# Reshaping a minibinder against a bacterial sugar phosphate isomerase/epimerase

The surface covered by this 68-residue minibinder consisted of an exposed β-strand edge, the loop leading into it and a neighbouring helix. It belonged to a bacterial sugar phosphate isomerase/epimerase, whose sequence here may represent a single domain. Nothing was measured: every structure and outcome is a computed prediction.

Target sequence: MEAASYINQFQSKIVCFYFDCGNIMEYGWPDHWIKILGTRIAKVHIKEYSRKIAEKQGRGAGYGVKLLEGDVNWPAVMKALDDIGYNNWTTIEQPGGDSAEGLKDLYNRLTKIHAS

Starting binder: MRTSRLRAILQQLSRPNGGETRLRLTLRDVETGEVKEVNFEIRRDRLRVLNDVSDDILDFVRRVFVDN

Co-folded model of the target and the binder:
Amino acid sequence: MEAASYINQFQSKIVCFYFDCGNIMEYGWPDHWIKILGTRIAKVHIKEYSRKIAEKQGRGAGYGVKLLEGDVNWPAVMKALDDIGYNNWTTIEQPGGDSAEGLKDLYNRLTKIHAS
Amino acid sequence: MRTSRLRAILQQLSRPNGGETRLRLTLRDVETGEVKEVNFEIRRDRLRVLNDVSDDILDFVRRVFVDN
Repeated sequence: MEAASYINQFQSKIVCFYFDCGNIMEYGWPDHWIKILGTRIAKVHIKEYSRKIAEKQGRGAGYGVKLLEGDVNWPAVMKALDDIGYNNWTTIEQPGGDSAEGLKDLYNRLTKIHAS
Repeated sequence: MRTSRLRAILQQLSRPNGGETRLRLTLRDVETGEVKEVNFEIRRDRLRVLNDVSDDILDFVRRVFVDN
């Protein structure tokens, strides 16, 4: 039995709801997991993570960086999503949430990710 | 619209057709619990809103996603 088949059996329900690119960085590489999980990915969350900061300051600190300023390989992630034919929403929750300026910065970074 | 108490969720469609950027913005007023959803497209820096929204929400979306 291939490793991908085994993993799909144990994790498919969790991943069928959504895949968070930043969260997976604590445990592996998001582009690798996207290839393994394939079309079982129903929804994608775009979130950044810095392994560099987490190594120095603890795992929780790794989330404290802006999109494009961490260690997620966004070109590899976006290629992996394209290769599996993902054609659904990508979601960022609550960008600090209370200003036009904050949302504009977030949109500009999201645009660069999608163009990568 | 006042943005000081808003919580926003931004979504972008990963494979738009025809060169548009397809977006959905969900805004929740944390004081009232009121939720507004805006579906819109941006093509060549032009905005097209796809659902009925109030003028203040339209102005907010234009300011965030179109104005420099």

In the starting model, the binder's first strand paired with the target backbone at Thr90 and Ile92. Binder side chains lay against target Trp89 and against Ala100, Leu103, Tyr107 and Leu110 of the helix. In each round, a script made replacements in the template, the best design so far, and the variant was compared with that template.

## Round 1: R2N/Q11E

Binder Arg2, in a loop, had no stable target contact, while Gln11, on the first strand, lay against target Trp89 and hydrogen-bonded to Thr91. The variant outperformed the starting design in silico and became the template.

Glu11 kept those contacts and added a salt bridge to target Lys43, whereas Asn2 made none. The charge pair probably explained the gain, although binder Arg24 now also lay near the like-charged Lys43.

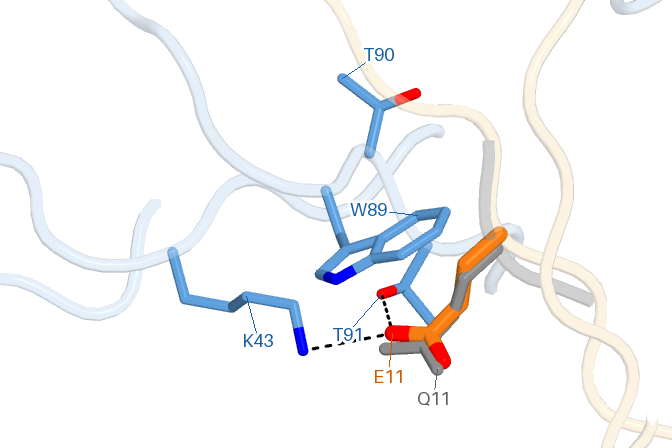
Q11E beside target Lys43, Trp89 and Thr91, with the old side chain gray, the new one orange and target residues blue. Each close-up shows one of several predicted models, with close polar atoms joined by dashes; the text counts only contacts that most of the models share.

## Round 2: Q12M/F60Y

Binder Gln12 paired with target Thr90 through its backbone and touched Leu110 and His114. Phe60, on the binder's helix, covered target Ala100 and Leu103. By the score, this pair was superior, and both replacements were carried forward.

Met12 preserved the pairing and also reached target Tyr107 and Thr111, while Tyr60 retained only Ala100. Flexible, nonpolar methionine plausibly suited the helix face better than an amide, though it was not tested alone.

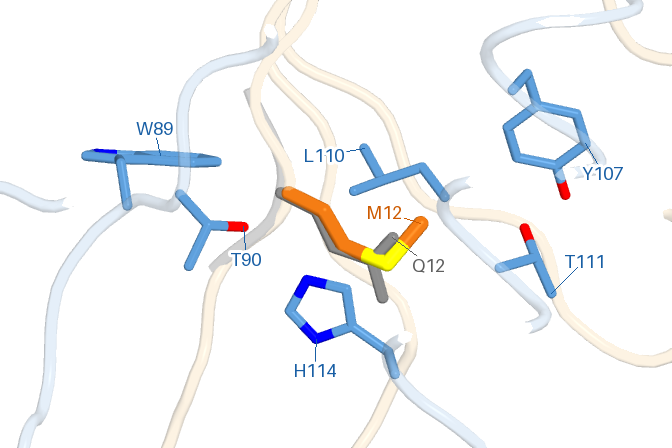
Q12M among target Thr90, Tyr107, Leu110, Thr111 and His114.

## Round 3: L10D/L23I

Binder Leu10 paired with the backbone of target Ile92 and nestled among Ile92, Leu103, Tyr107 and Leu110. Leu23, on the second strand, touched Tyr107. The variant underperformed in silico and was dropped.

The binder shifted: Asp10 only grazed target Thr91, Ile23 scarcely reached Trp89 and Tyr107, and Glu11 lost its salt bridge. The likely cause was the cost of burying a carboxylate in a hydrophobic patch.

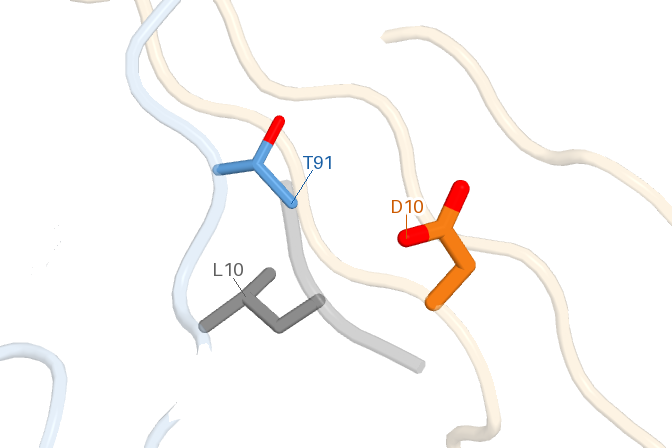
L10D near target Thr91, with the old binder overlaid on the new pose.

## Round 4: L13K/Y60H

Binder Leu13, on the first strand, rested on target Asn88 and Trp89, and Tyr60 on Ala100. The result was inferior by the score, so the template stayed.

Lys13 touched the same residues, but His60 had no lasting contact, and binder Ser14 traded its backbone bond with target Asn88 for a hydrogen bond to His114. Either the smaller ring or the disturbed strand end could have been responsible.

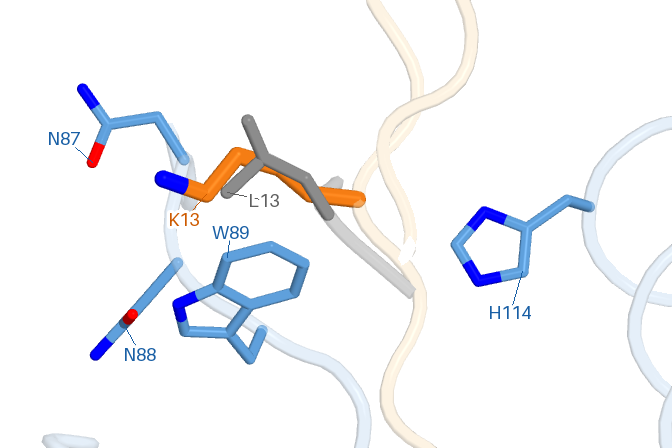
L13K beside target Asn88 and Trp89.

## Round 5: L6A/R7E

Early in the first strand, binder Leu6 brushed target Asp98, and Arg7 formed a salt bridge with it. The variant performed about as well as the template in silico and was not adopted.

Ala6 remained marginal and Glu7 made no persistent contact. The lost bridge apparently mattered little, as is common for exposed charge pairs.

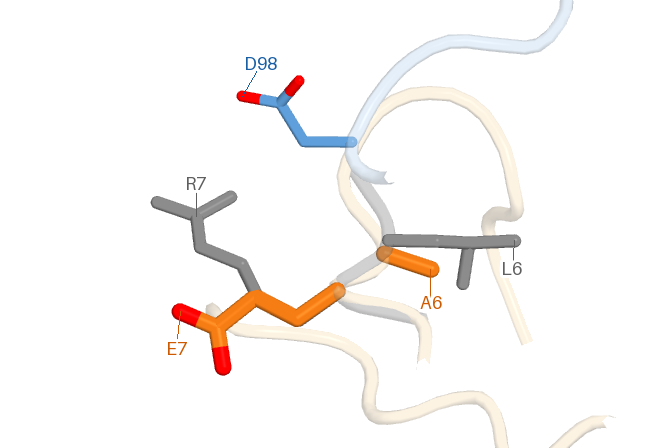
L6A and R7E near target Asp98.

## Round 6: R7W/P16S/F65M

Binder Arg7 bridged to target Asp98, loop residue Pro16 had no stable contact, and Phe65, on the helix, lay against target Leu103 and Tyr107. Together the replacements underperformed in silico and were discarded.

Trp7 settled on target Gly97 and Asp98, Ser16 stayed free, and Met65 kept the phenylalanine's partners. These contacts did not explain the decline, though losing a flat ring or a rigid proline might have contributed.

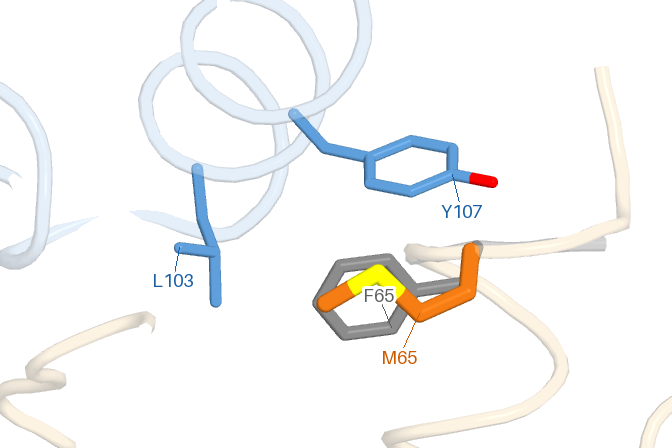
F65M against target Leu103 and Tyr107.

## Round 7: L10W/L25Y

Binder Leu10 filled the patch between target Ile92 and the helix, and Leu25, on the second strand, touched Leu103. The score rated this variant far inferior, and the template was kept.

No reliable binding arrangement was predicted, so the new contacts were unknown. Two bulky rings may have overfilled a space that accommodated leucines.

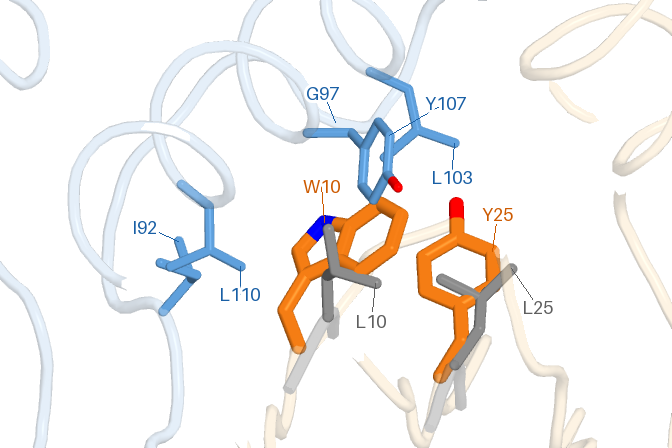
L10W and L25Y with target Ile92, Leu103, Tyr107 and Leu110.

## Round 8: L10N/E11Y

Binder Leu10 faced the target helix, while Glu11 engaged target Lys43, Trp89 and Thr91. This combination underperformed by a wide margin in silico and was rejected.

The binder moved, leaving Asn10 barely against target Thr91. Tyr11 took over the backbone pairing with Ile92, and binder Leu13 replaced Met12 opposite Thr90. The strand seemed to have slipped by one residue, perhaps because tyrosine suited the nonpolar patch better than asparagine.

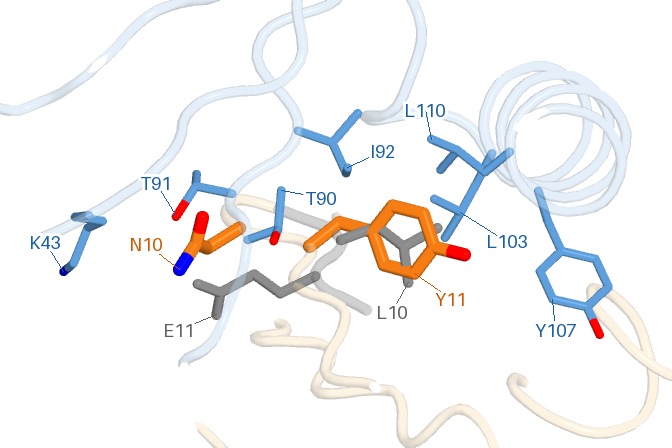
E11Y and L10N with target Lys43, Thr91, Ile92 and Leu103.

## Round 9: Y60I/V66I

On the binder's helix, Tyr60 covered target Ala100 and Val66 just reached Lys104. The pair was inferior by the score and was not retained.

Neither isoleucine held a target contact. As with histidine earlier, a shorter side chain at position 60 seemed unable to reach Ala100.

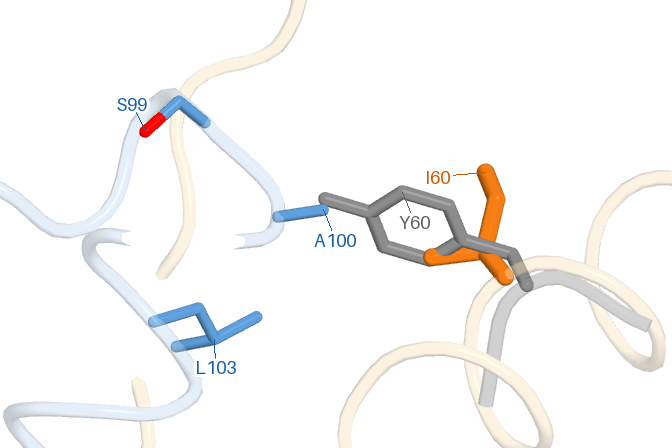
Y60I near target Ser99, Ala100 and Leu103.

## Round 10: R7F/R24M

Binder Arg7 paired with target Asp98. Arg24, on the second strand, lay on target Trp89, close to the positive Lys43. In silico, the variant underperformed, leaving the template unchanged.

Met24 kept Trp89 and removed the like-charge pairing, while Phe7 had no stable contact. However, the binder shifted, and Met12 displaced Leu10 opposite target Ile92. That rearrangement probably outweighed any electrostatic relief, though its cause was unclear.

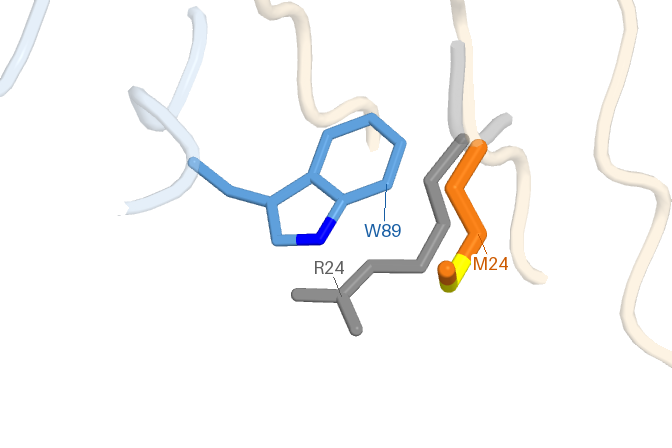
R24M beside target Trp89.

## Round 11: L6V/I9T/S14V

Binder Leu6 and Ile9 only skimmed target Asp98 and Thr91, respectively. Ser14, just past the first strand, touched target Tyr86 and shared a backbone bond with Asn88. The trio outperformed the template in silico and replaced it.

Val6 and Thr9 remained marginal, Val14 kept the serine's contacts, and binder Ala8 gained contact with target Gly97. Valine and threonine are β-branched and favor extended backbones, so they may have steadied the strand, but none of the replacements was isolated.

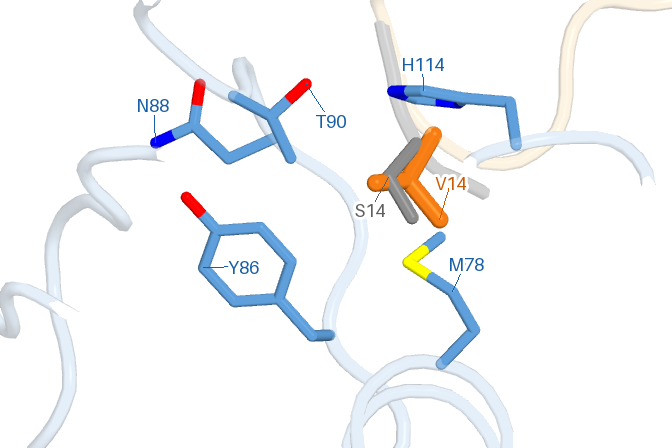
S14V near target Tyr86, Asn88 and His114.

## Round 12: M1L/E37T

Neither binder Met1, at the terminus, nor Glu37, on the third strand, had a lasting target contact. The score was essentially unchanged, and the template stood.

Leu1 and Thr37 also stayed off the target, which probably explained the lack of effect.

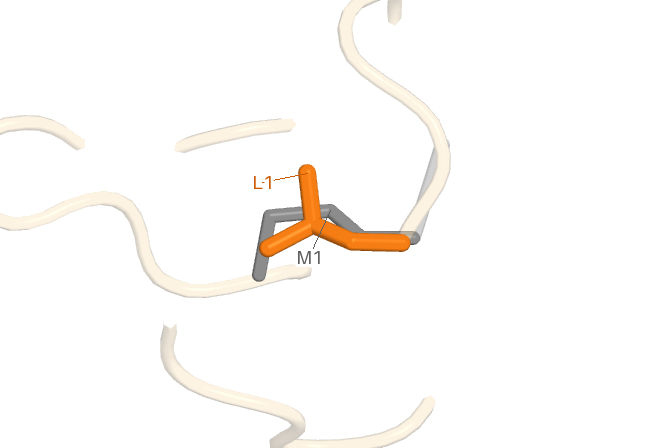
M1L, with no target residue close enough to draw.

## Round 13: R7E/V30R

In this template, binder Arg7 only brushed target Gly97 and Asp98, and loop residue Val30 had no stable contact. The variant ran level in silico and was set aside.

Glu7 was equally marginal, while Arg30 hydrogen-bonded to the backbone of Asp98. An exposed bond competes with water and may have added little.

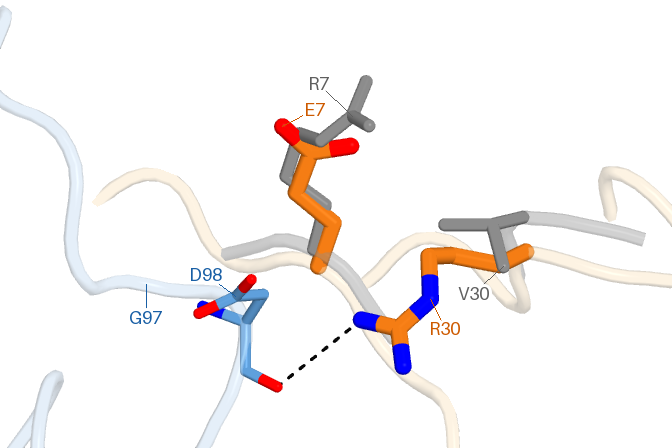
R7E and V30R near target Gly97 and Asp98.

## Round 14: A8V/Y60I

Binder Ala8, on the first strand, shared a backbone bond with target Gly97 and touched Leu103, while Tyr60 covered Ala100. By the score, the variant was greatly inferior, and it was discarded.

Val8 still touched both partners but lost the backbone bond, and Ile60 again had no contact. The drop exceeded that of round 9, which also included Y60I, hinting that valine held the backbones apart.

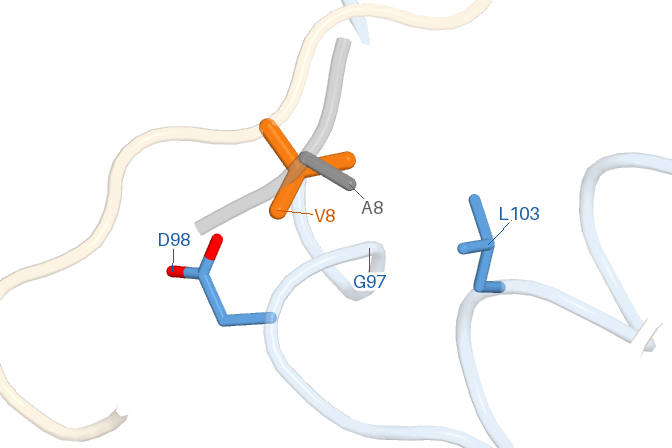
A8V beside target Gly97, Asp98 and Leu103.

## Round 15: L23I/I42L

Binder Leu23 and Ile42, on the second and third strands, both leaned on target Tyr107. Exchanging them made no appreciable difference in silico, so the template remained.

Both new residues kept that contact, and binder Leu10 also reached target Leu106. Similar aliphatic side chains seemed interchangeable here, further implicating L10D in round 3.

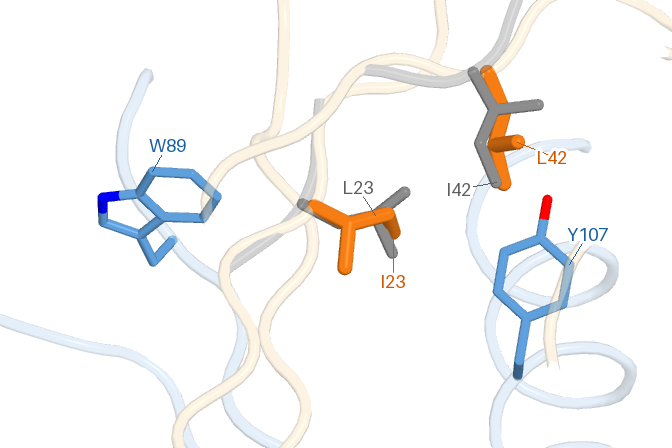
L23I and I42L near target Trp89 and Tyr107.

## Round 16: L25M/I42A/D67N

Binder Leu25 touched target Leu103, Ile42 touched Tyr107, and Asp67, in the terminal loop, had a backbone-mediated hydrogen bond with Lys104. This set was inferior by the score and was dropped.

Met25 and Ala42 scarcely reached their partners, Asn67 lost the bond, and binder Leu10 lost contact with Leu103. Looser coverage of the target helix was the likely cost.

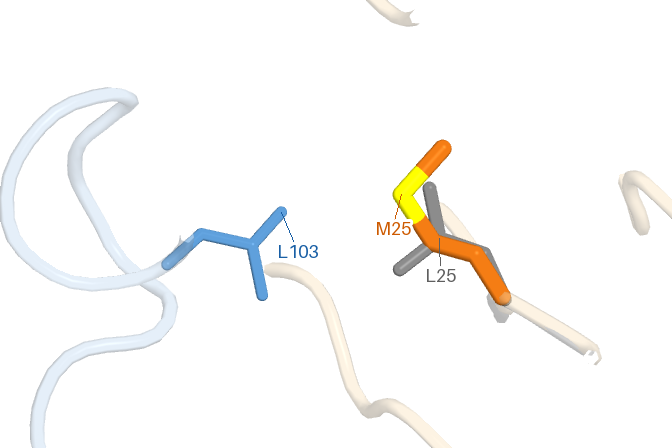
L25M near target Leu103.

## Round 17: E11I/L13I/V14W

Binder Glu11 engaged target Lys43, Trp89 and Thr91, Leu13 lay on Asn88 and Trp89, and Val14 met Tyr86 and Asn88. The variant underperformed severely in silico and was not kept.

Ile11 now paired with target Ile92, displacing binder Leu10, while Ile13 paired with Thr90 and Trp14 lay on Trp89. As in round 8, a hydrophobic residue at position 11 may have encouraged the strand to slip.

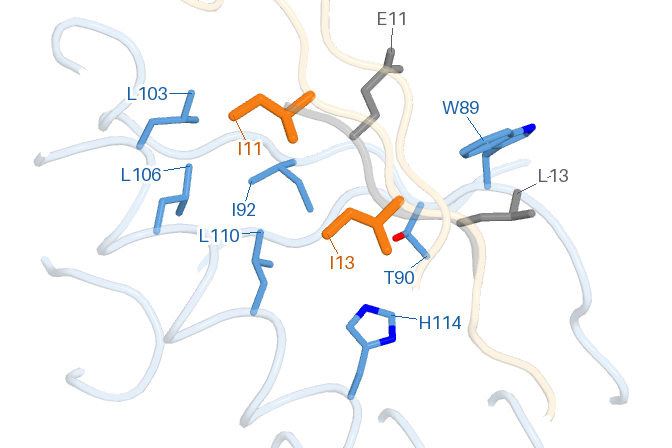
E11I and L13I with target Trp89, Thr90, Ile92 and Leu103, the old binder overlaid on the new pose.

## Round 18: D45G/L50D

Binder loop residues Asp45 and Leu50 had no persistent target contacts. The score barely distinguished the variant from the template, which was retained.

Gly45 and Asp50 made none either, suggesting tolerant positions. Binder Arg22 lost contact with target Trp89 at no evident cost.

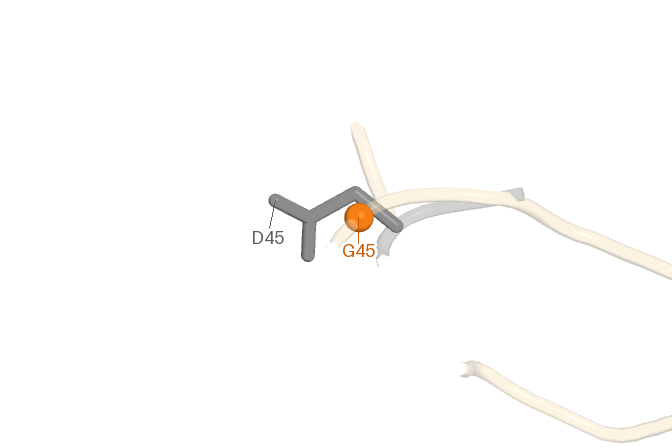
D45G, with no target residue near enough to show.

## Round 19: E11Y/D67R

Binder Glu11 held the salt bridge to target Lys43 and the hydrogen bond to Thr91, and Asp67 bonded with Lys104. This variant was far inferior by the score and was rejected.

Tyr11 still lay on target Trp89 and Thr91 but lost both polar interactions, and Arg67 had no stable contact. Packing alone apparently could not substitute for glutamate, though a positive charge near Lys104 may also have hurt.

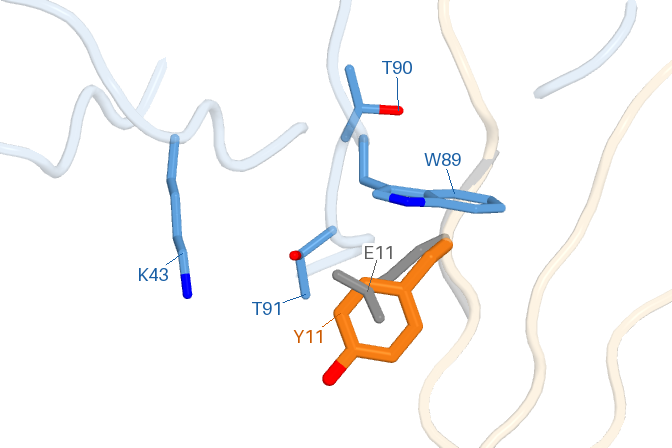
E11Y beside target Lys43, Trp89 and Thr91.

## The final design

The best design came from round 11 and carried R2N/L6V/I9T/Q11E/Q12M/S14V/F60Y. It far outperformed the starting binder in silico, with a confidently predicted interface.

Final binder: MNTSRVRATLEMLVRPNGGETRLRLTLRDVETGEVKEVNFEIRRDRLRVLNDVSDDILDYVRRVFVDN

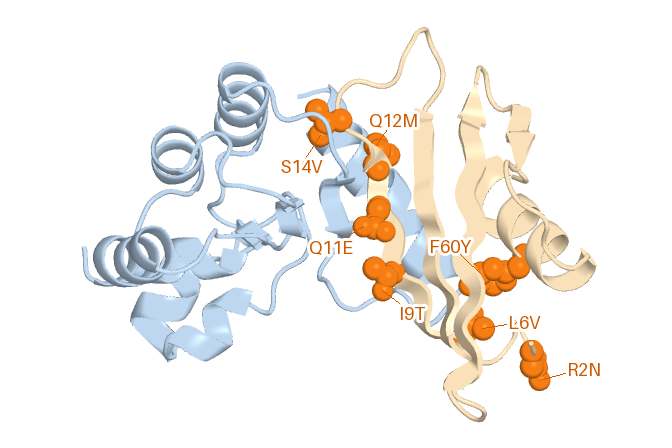
The final complex, with the target pale blue, the binder pale orange and side chains differing from the start as orange spheres.

## What this target wants from a binder

The predictions favored a strand held in register along the target's edge, with binder positions 8, 10, 12 and 14 bonded to the backbones of target Gly97, Ile92, Thr90 and Asn88. They favored small alanine at 8, leucine at 10 and methionine at 12 toward the helix, and glutamate at 11 toward Lys43 and Thr91. Valine at 14 belonged to an improved combination.

Around that strand, the models preferred mid-sized aliphatic residues at binder positions 23, 25 and 42, phenylalanine at 65, tyrosine at 60 reaching target Ala100, and aspartate at 67 near Lys104. Because replacements were always grouped, these individual preferences remained inferences.

The predictions argued against polar or oversized residues at 10, hydrophobic ones at 11, extra bulk at 8 and shorter side chains at 60. Adding exposed polar contacts near target Asp98 or altering distant loops brought no predicted benefit.